Scientist: Which part of the target's surface does the binder cover?

Colleague: A patch of a lipid/polyisoprenoid-binding YceI-like domain-containing protein from Actinomycetota. It combines exposed strands, a short helical stretch with polar side chains, and loops rich in leucine, proline and glycine. All the structures and binding effects here are model predictions, and none is an experimental finding.

Scientist: The target sequence is MSIVADTSAAVIPSGTWSIDPSHSTVEFQIKHLGLATVKGRAPVVAGSIEGGPQPSIEGTVAVSSITTFDETRDGHLQSPDFFDAERYPELRFVSTGVEIQGDTLVVQGDLTIKGVTRPVELRGVFAGTGIDPWGNERIGIELAGTIDRNEFGVSWNAPLPGGGFLLPDVVQLSASFSAVKAA

The starting design, a 65-residue minibinder, is QNVNYDDLLPGAQAIYDLFRQMLRERGYTEEEIRNIDLDENEEIRRLFRAYMRQHGYSELIIIFM

Predicted complex (target, then binder):
Amino acid sequence: MSIVADTSAAVIPSGTWSIDPSHSTVEFQIKHLGLATVKGRAPVVAGSIEGGPQPSIEGTVAVSSITTFDETRDGHLQSPDFFDAERYPELRFVSTGVEIQGDTLVVQGDLTIKGVTRPVELRGVFAGTGIDPWGNERIGIELAGTIDRNEFGVSWNAPLPGGGFLLPDVVQLSASFSAVKAA
Amino acid sequence: QNVNYDDLLPGAQAIYDLFRQMLRERGYTEEEIRNIDLDENEEIRRLFRAYMRQHGYSELIIIFM
């Protein structure tokens, strides 16, 4: 009797898969004060997934496309206090390793925010393959993880009346990718 | 939200107290207050932001509510 790992360890099908910005989103959450969550999202404006035995994932988000659904807050996020969008208009992720551990897709990669690159680990699932209504082959990937915003120089905070600070350091991240097989 | 008040820092406790005060003034029961998810109720969020302004909070703090 053997305990054998799934022989389909390379889950992402071979080929180059172009990320579809209309169906691919990065989200973030800042849970603060025990009372409220600030949620933000942006489309993945460019990127690709390589499948097969050495898979890779990369993606780019335009900082100008980030919304938290509050125009004043979004303006503050564009400023030098946060993303400094005039100088650093893009967020970038480039995988350094993609593998399956059990049912979990584990992605190591370099995340660049505000000109600072740090390794991060994202975990999630290969959500499957399919043919869309237009006949295109598609794959789906869901990933999540956390970062400490101070490591990227996104360290603005505000003291609260009565003590303490407004924002925590840890930001929850998630990404949902839909990608179409390149011709 | 299901908030553990005793785990909050004093500044956060003050904001939570203000939130409950506003809701009591508007006739919400304690059970309703415990179950309100500010993240899912834009009308209450908007009312609370106005209430915070009336109580002297800065716009930089308010925009994160």

How do they meet?

Colleague: The binder's first helix lies against the target's Leu33, Leu35 and Leu160, and its Asp39 hydrogen-bonds to the target's Thr37. Its fourth helix, carrying Leu60, Ile61, Ile63 and Phe64, reaches target residues including Arg73, His76, Trp156 and Leu166. Every substitution is in the binder, and each trial is compared with the parent sequence, the best design up to that point.

Scientist: The first trial is Q1N+N4D+L9I, near the N-terminus. What happens?

Colleague: The design is predicted to bind more tightly, and it becomes the parent sequence. Ile9 rests against the target's Gly164, which Leu9 only grazes, while positions 1 and 4 make no lasting contact before or after. The binder's Val3 and Ile15 shift onto the target's Leu35, and its Phe19 leaves that residue. A closer fit at position 9 may help, but no single substitution can take the credit.

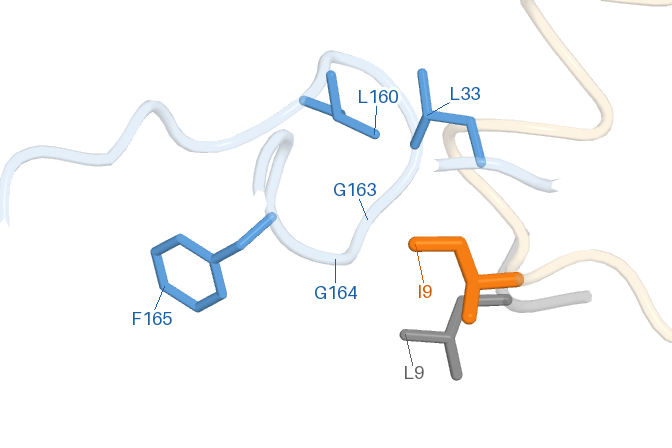
L9I near the target's Leu33, Gly163 and Gly164, with the old side chain gray, the new one orange and target residues blue. Here and below, any dashes link polar atoms that lie close in one sampled model; a bond that most other predictions lack is treated as absent in the text.

Scientist: And A12V+L60I+I61L, in the first and fourth helices?

Colleague: The modelled interface deteriorates. Val12 only brushes the target's Leu33, where Ala12 sits snugly. Ile60 keeps the target's His76 and Trp156, but Leu61 trades Leu160 for Pro161. All three remain hydrophobic, so shape is the likelier problem.

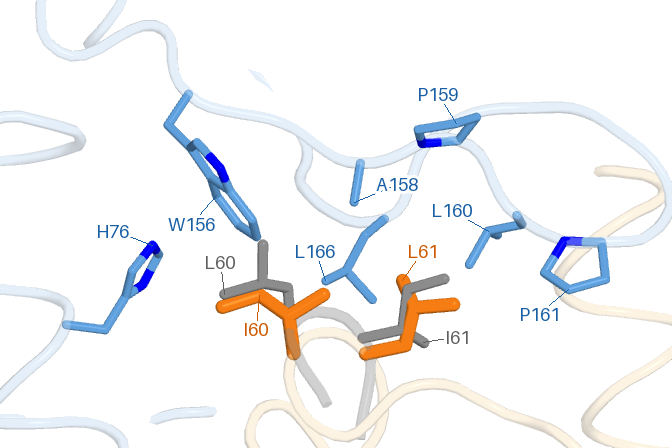
L60I and I61L with the target's His76, Trp156, Leu160, Pro161 and Leu166.

Scientist: What about D6E, in the N-terminal loop?

Colleague: Predicted binding is essentially unchanged, so the parent sequence stays. The side chain grows by one methylene and keeps its charge, and neither version holds a contact with the target.

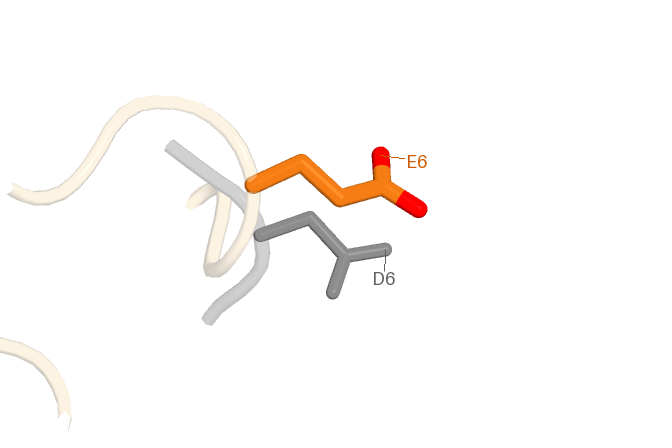
D6E, with no target residue close enough to be drawn.

Scientist: How does L38F fare, in a loop midway along the binder?

Colleague: It is expected to be a much weaker binder. Leu38 has no stable contact in this parent sequence, and with phenylalanine the binder cannot be placed reliably. The contacts don't explain the drop.

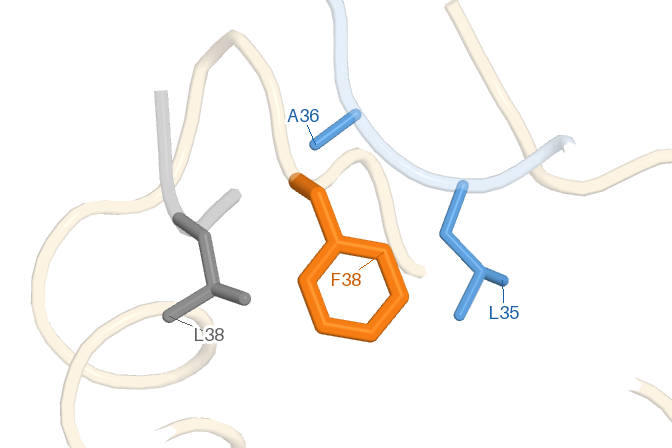
L38F beside the target's Leu35 and Ala36.

Scientist: Next is L8A, back in the N-terminal loop.

Colleague: That is predicted to bind more weakly. Leu8 lightly touches the target's Leu33 and Gly34, and alanine loses even that. The binder's Val3 and Ile15 also come away from the target's Leu35, while Phe19 moves onto it.

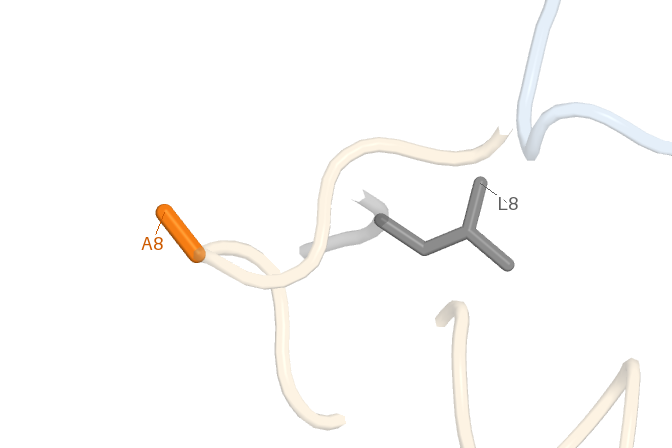
L8A, with the old binder laid onto the new pose and no target residue close enough to be drawn.

Scientist: And a larger residue there, L8F?

Colleague: It too is expected to be a weaker binder. Phe8 makes no lasting contact, and Val3 and Ile15 again leave the target's Leu35, now met by the binder's Phe19 and Leu38. Since both smaller and larger side chains lose, leucine may be the right size to position this end of the binder.

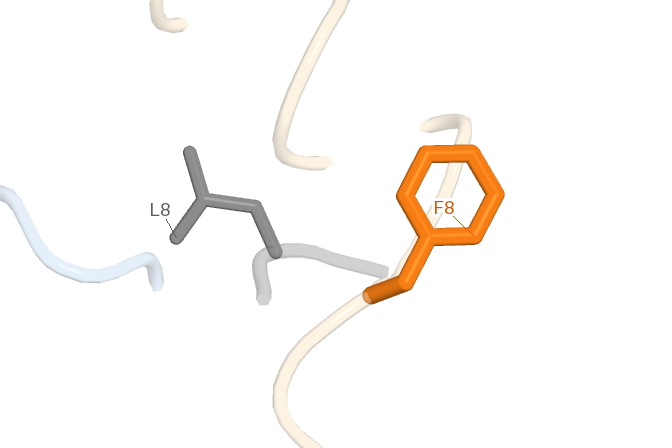
L8F, with the old binder laid onto the new pose and no target residue near enough to show.

Scientist: What does V3K+G11E+Y57A do?

Colleague: The modelled interface deteriorates sharply, and no dependable pose emerges. In the parent sequence, Val3 meets the target's Leu35, Tyr57 lies against its Pro161, and Gly11 forms a backbone-to-backbone hydrogen bond with its Gly163. Adding charges and removing a ring could disturb any of these contacts.

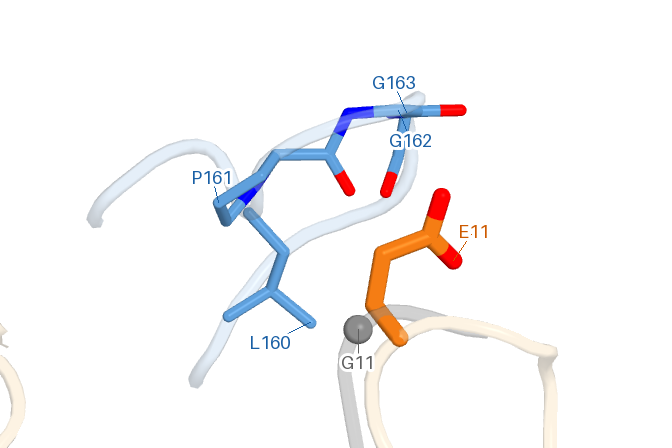
G11E next to the target's Leu160, Pro161, Gly162 and Gly163.

Scientist: Then Y16R, in the first helix?

Colleague: This is predicted to bind more tightly and is carried forward. Tyr16 leans on the target's Leu35, whereas Arg16 lies against Gly34 and hydrogen-bonds to the backbone of Leu33. The binder's Asp6 gains hydrogen bonds to the backbone of both Leu33 and Gly34, though Val3 and Ile15 lose Leu35. Arginine is a long, flexible hydrogen-bond donor, which plausibly suits this exposed target backbone.

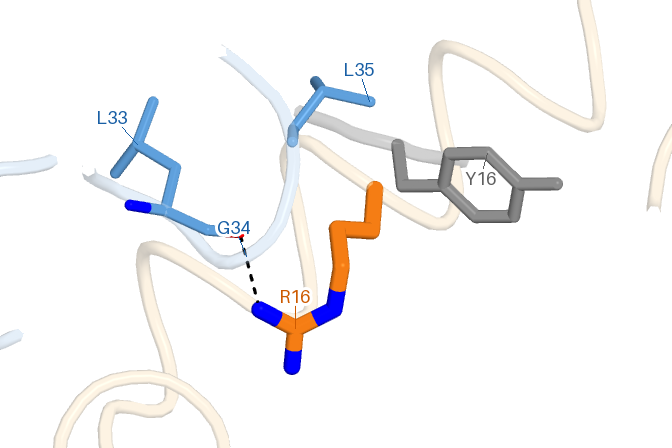
Y16R with the target's Leu33, Gly34 and Leu35.

Scientist: What of N2D, near the tip of the chain?

Colleague: The modelled interface holds level, and Asn2 stays. Neither residue engages the target consistently, so the added charge seems to have little to act on.

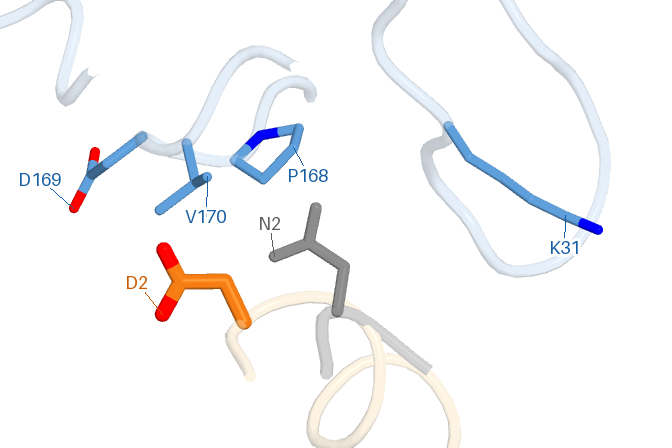
N2D with the target's Lys31, Pro168, Asp169 and Val170.

Scientist: How about A12I+I15A+I63V?

Colleague: It is expected to be a far weaker binder. Positions 12 and 15 still touch the target's Leu33, but the binder's Asp6 loses its hydrogen bonds to the target backbone. The shorter Val63 keeps the target's Thr72 and Arg73 and loses His76. Either end of the interface could be responsible.

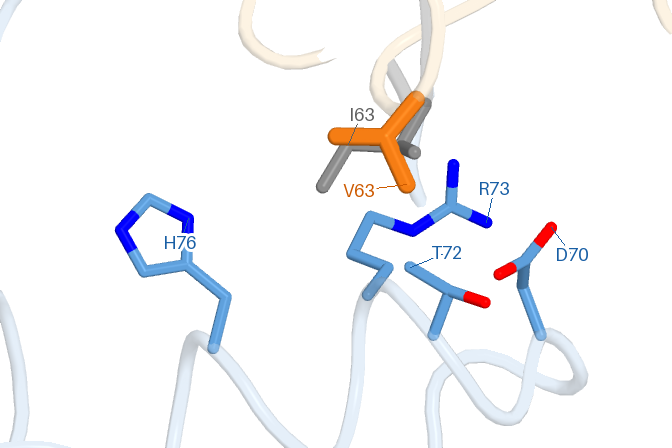
I63V with the target's Asp70, Thr72, Arg73 and His76.

Scientist: And L60N, a polar residue in the fourth helix?

Colleague: Predicted binding stays about the same, so Leu60 is retained. Asn60 still meets the target's Trp156 but gives up His76, and the binder's Ile63 slips off Thr72. Apparently this position doesn't require a hydrophobic side chain.

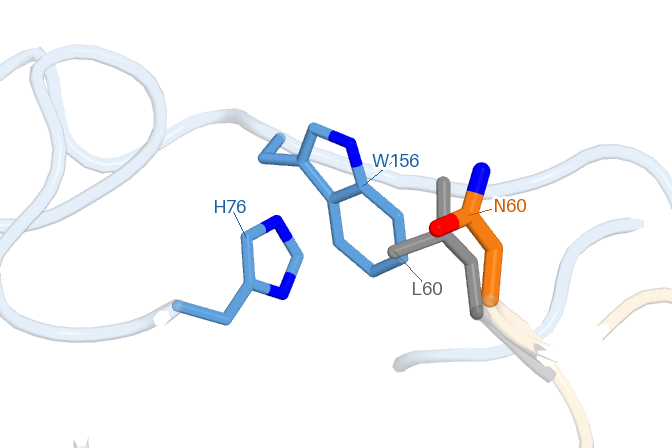
L60N beside the target's His76 and Trp156.

Scientist: Now D6E+I9T+L38F, all in loops. What is the result?

Colleague: The modelled interface improves, making this the new parent sequence. Phe38 covers the target's Leu35 and Ala36, where Leu38 now reaches only Leu35, and Thr9 keeps the contact with Gly164. The binder's Val3 gains the target's Gly34, and Ile15 gains Leu160. Meanwhile Glu6 loses the hydrogen bonds of Asp6, and Arg16 loses its own to Leu33.

Broader hydrophobic contact may outweigh those losses. Yet in an earlier parent sequence, D6E alone is neutral and L38F alone is predicted to bind much more weakly, so the surrounding sequence appears to matter.

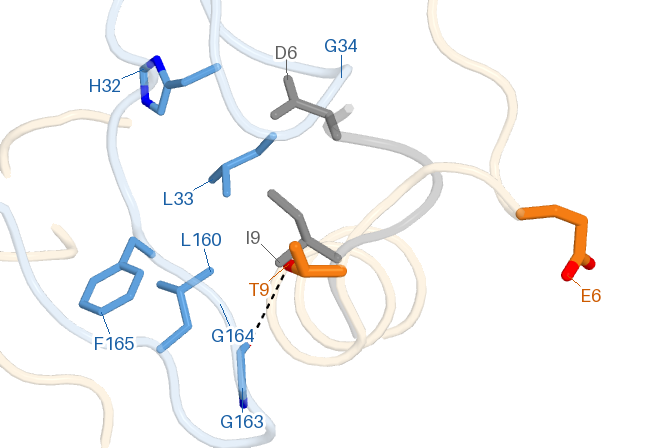
I9T and D6E with the target's His32, Leu33, Gly34 and Gly164.

Scientist: What happens with F64I, in the fourth helix?

Colleague: The design is predicted to bind much more weakly. Phe64 nestles among the target's Val38, Arg73, Phe82, Trp156, Leu166 and Leu167, with a backbone hydrogen bond to His32. Ile64 no longer reaches Val38 or Phe82, and its backbone bond goes to Arg73 instead. The binder's Leu60 also loses the target's His76. This pocket seems to need the length and flat face of an aromatic ring.

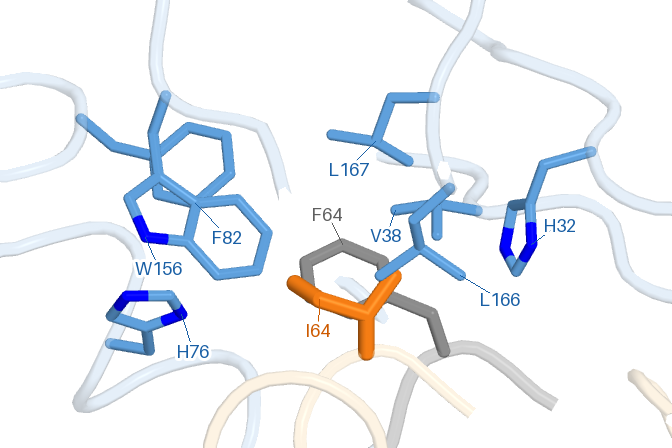
F64I among the target's His32, Val38, Phe82, Trp156, Leu166 and Leu167.

Scientist: And N1Q+I15M+Y57H?

Colleague: Here the modelled interface deteriorates greatly. Met15 keeps the target's Leu33 but loses Leu160, whereas Ile15 spans both. His57 still meets the target's Pro161 with a smaller, more polar ring, and position 1 remains marginal. The lost bridge between the leucines is a candidate cause, though it isn't isolated.

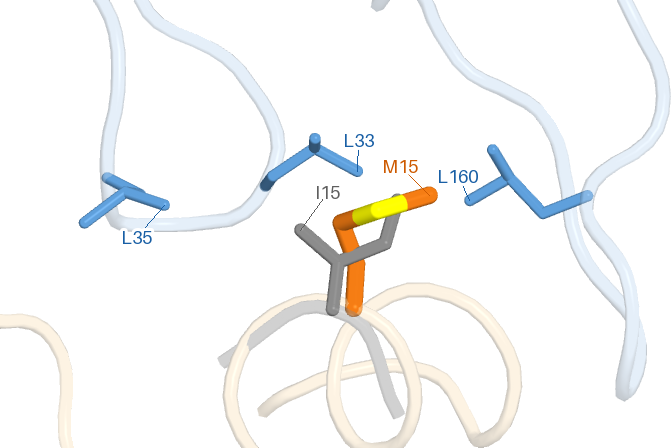
I15M with the target's Leu33, Leu35 and Leu160.

Scientist: What comes of G11K+A12W+D39L?

Colleague: It is expected to be a much weaker binder, and its position on the target is uncertain. Large side chains replace Gly11 and Ala12, which sit close to the target's Gly163 and Leu33. Leucine also cannot make the side-chain hydrogen bonds that Asp39 offers the target's Thr37. Crowding, lost bonds or both could account for it.

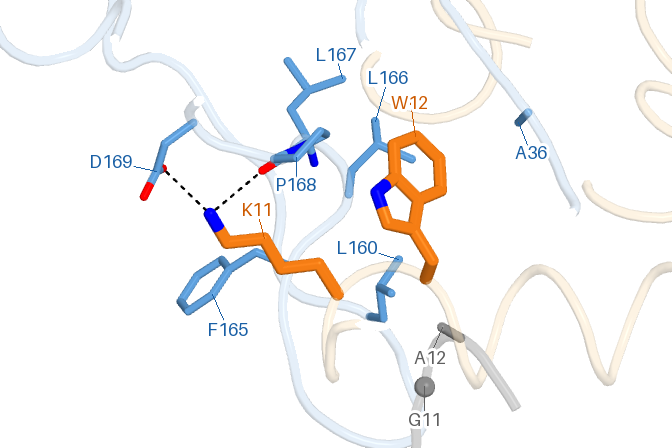
A12W and G11K with target residues including Leu160, Phe165, Leu166 and Leu167.

Scientist: How does I63E do, in the fourth helix?

Colleague: It is predicted to bind more tightly and joins the parent sequence. Glu63 gives up the target's Thr72, keeps the contact and backbone hydrogen bond with Arg73, and adds a hydrogen bond to His76, which the binder's Leu60 no longer touches. A carboxylate probably suits this histidine and arginine better than a hydrocarbon does, although no salt bridge appears.

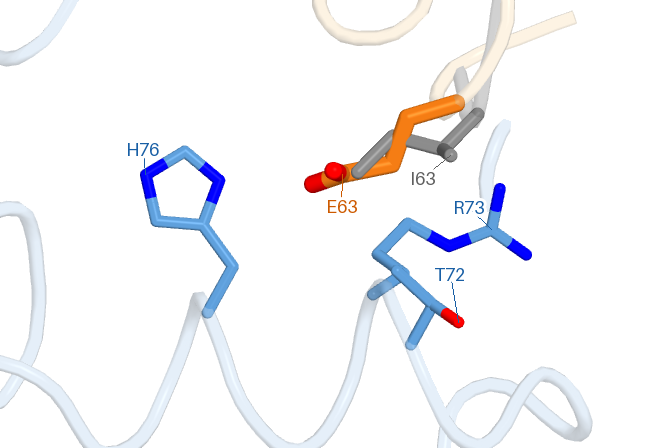
I63E with the target's Thr72, Arg73 and His76.

Scientist: And D39N, in the middle loop?

Colleague: Predicted binding hardly moves, so Asp39 remains. Asn39 still lies against the target's Ala36 and Thr37 and bonds to the Thr37 backbone, but trades the other Thr37 hydrogen bond for one to the Leu35 backbone. Hydrogen bonding seems to count for more here than charge.

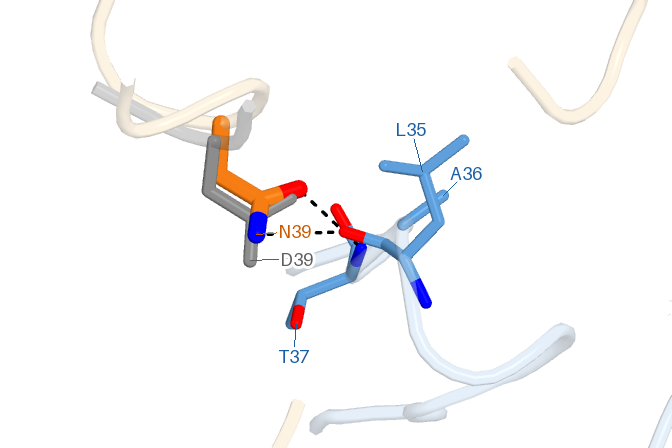
D39N along the target's Leu35, Ala36 and Thr37.

Scientist: What about N1D+F19Q+I61L?

Colleague: This is expected to be a far weaker binder. Gln19 loses the contact that Phe19 makes with the target's Leu35, Asp1 loses a faint touch, and Leu61 again swaps Leu160 for Pro161. The binder's Ala12 and Ile15 slide from Leu33 to Leu35, and Thr9 leaves Gly164. That suggests a displaced first helix, with no one substitution clearly to blame.

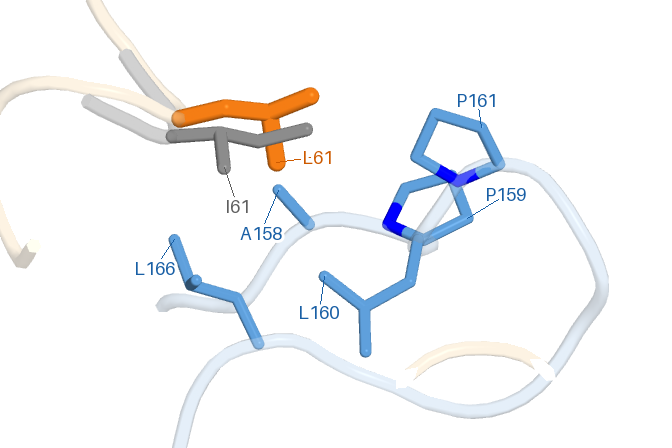
I61L with the target's Leu160, Pro161 and Leu166.

Scientist: Which design comes out best overall?

Colleague: The one from the I63E trial, which differs from the start by Q1N+N4D+D6E+L9T+Y16R+L38F+I63E. It is predicted to bind far more tightly than the starting design, with a confidently modelled interface. Its sequence is NNVDYEDLTPGAQAIRDLFRQMLRERGYTEEEIRNIDFDENEEIRRLFRAYMRQHGYSELIIEFM

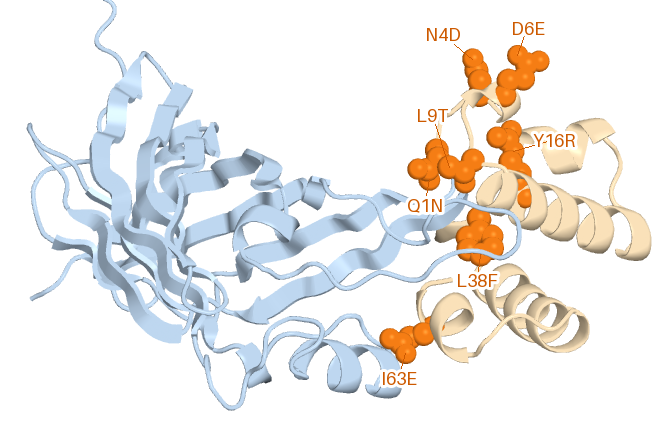
The final complex, with the target pale blue, the binder pale orange and the side chains that differ from the start as orange spheres.

Scientist: So what does this target want from a binder?

Colleague: The predictions most clearly favor an aromatic Phe64 in the pocket around the target's Phe82 and Trp156, with Glu63 beside its Arg73 and His76. They favor leucine at binder position 8, arginine over tyrosine at 16, although its hydrogen bond doesn't persist, and a small hydrogen-bonding residue at 39 facing the target's Thr37. Position 60 tolerates a polar residue. The binder's Arg49 pairs with the target's Asp70 but is never varied.

Less certainly, because the evidence comes from combined substitutions, they favor small residues at binder positions 11 and 12, with Ile15, Phe19, Tyr57 and Ile61 covering the target's leucines and Pro161. Phe38 fits over the target's Leu35 and Ala36, but only in a suitable surrounding sequence. They argue against losing the ring at 64, crowding the first helix, or assuming that one hydrophobic side chain can stand in for another.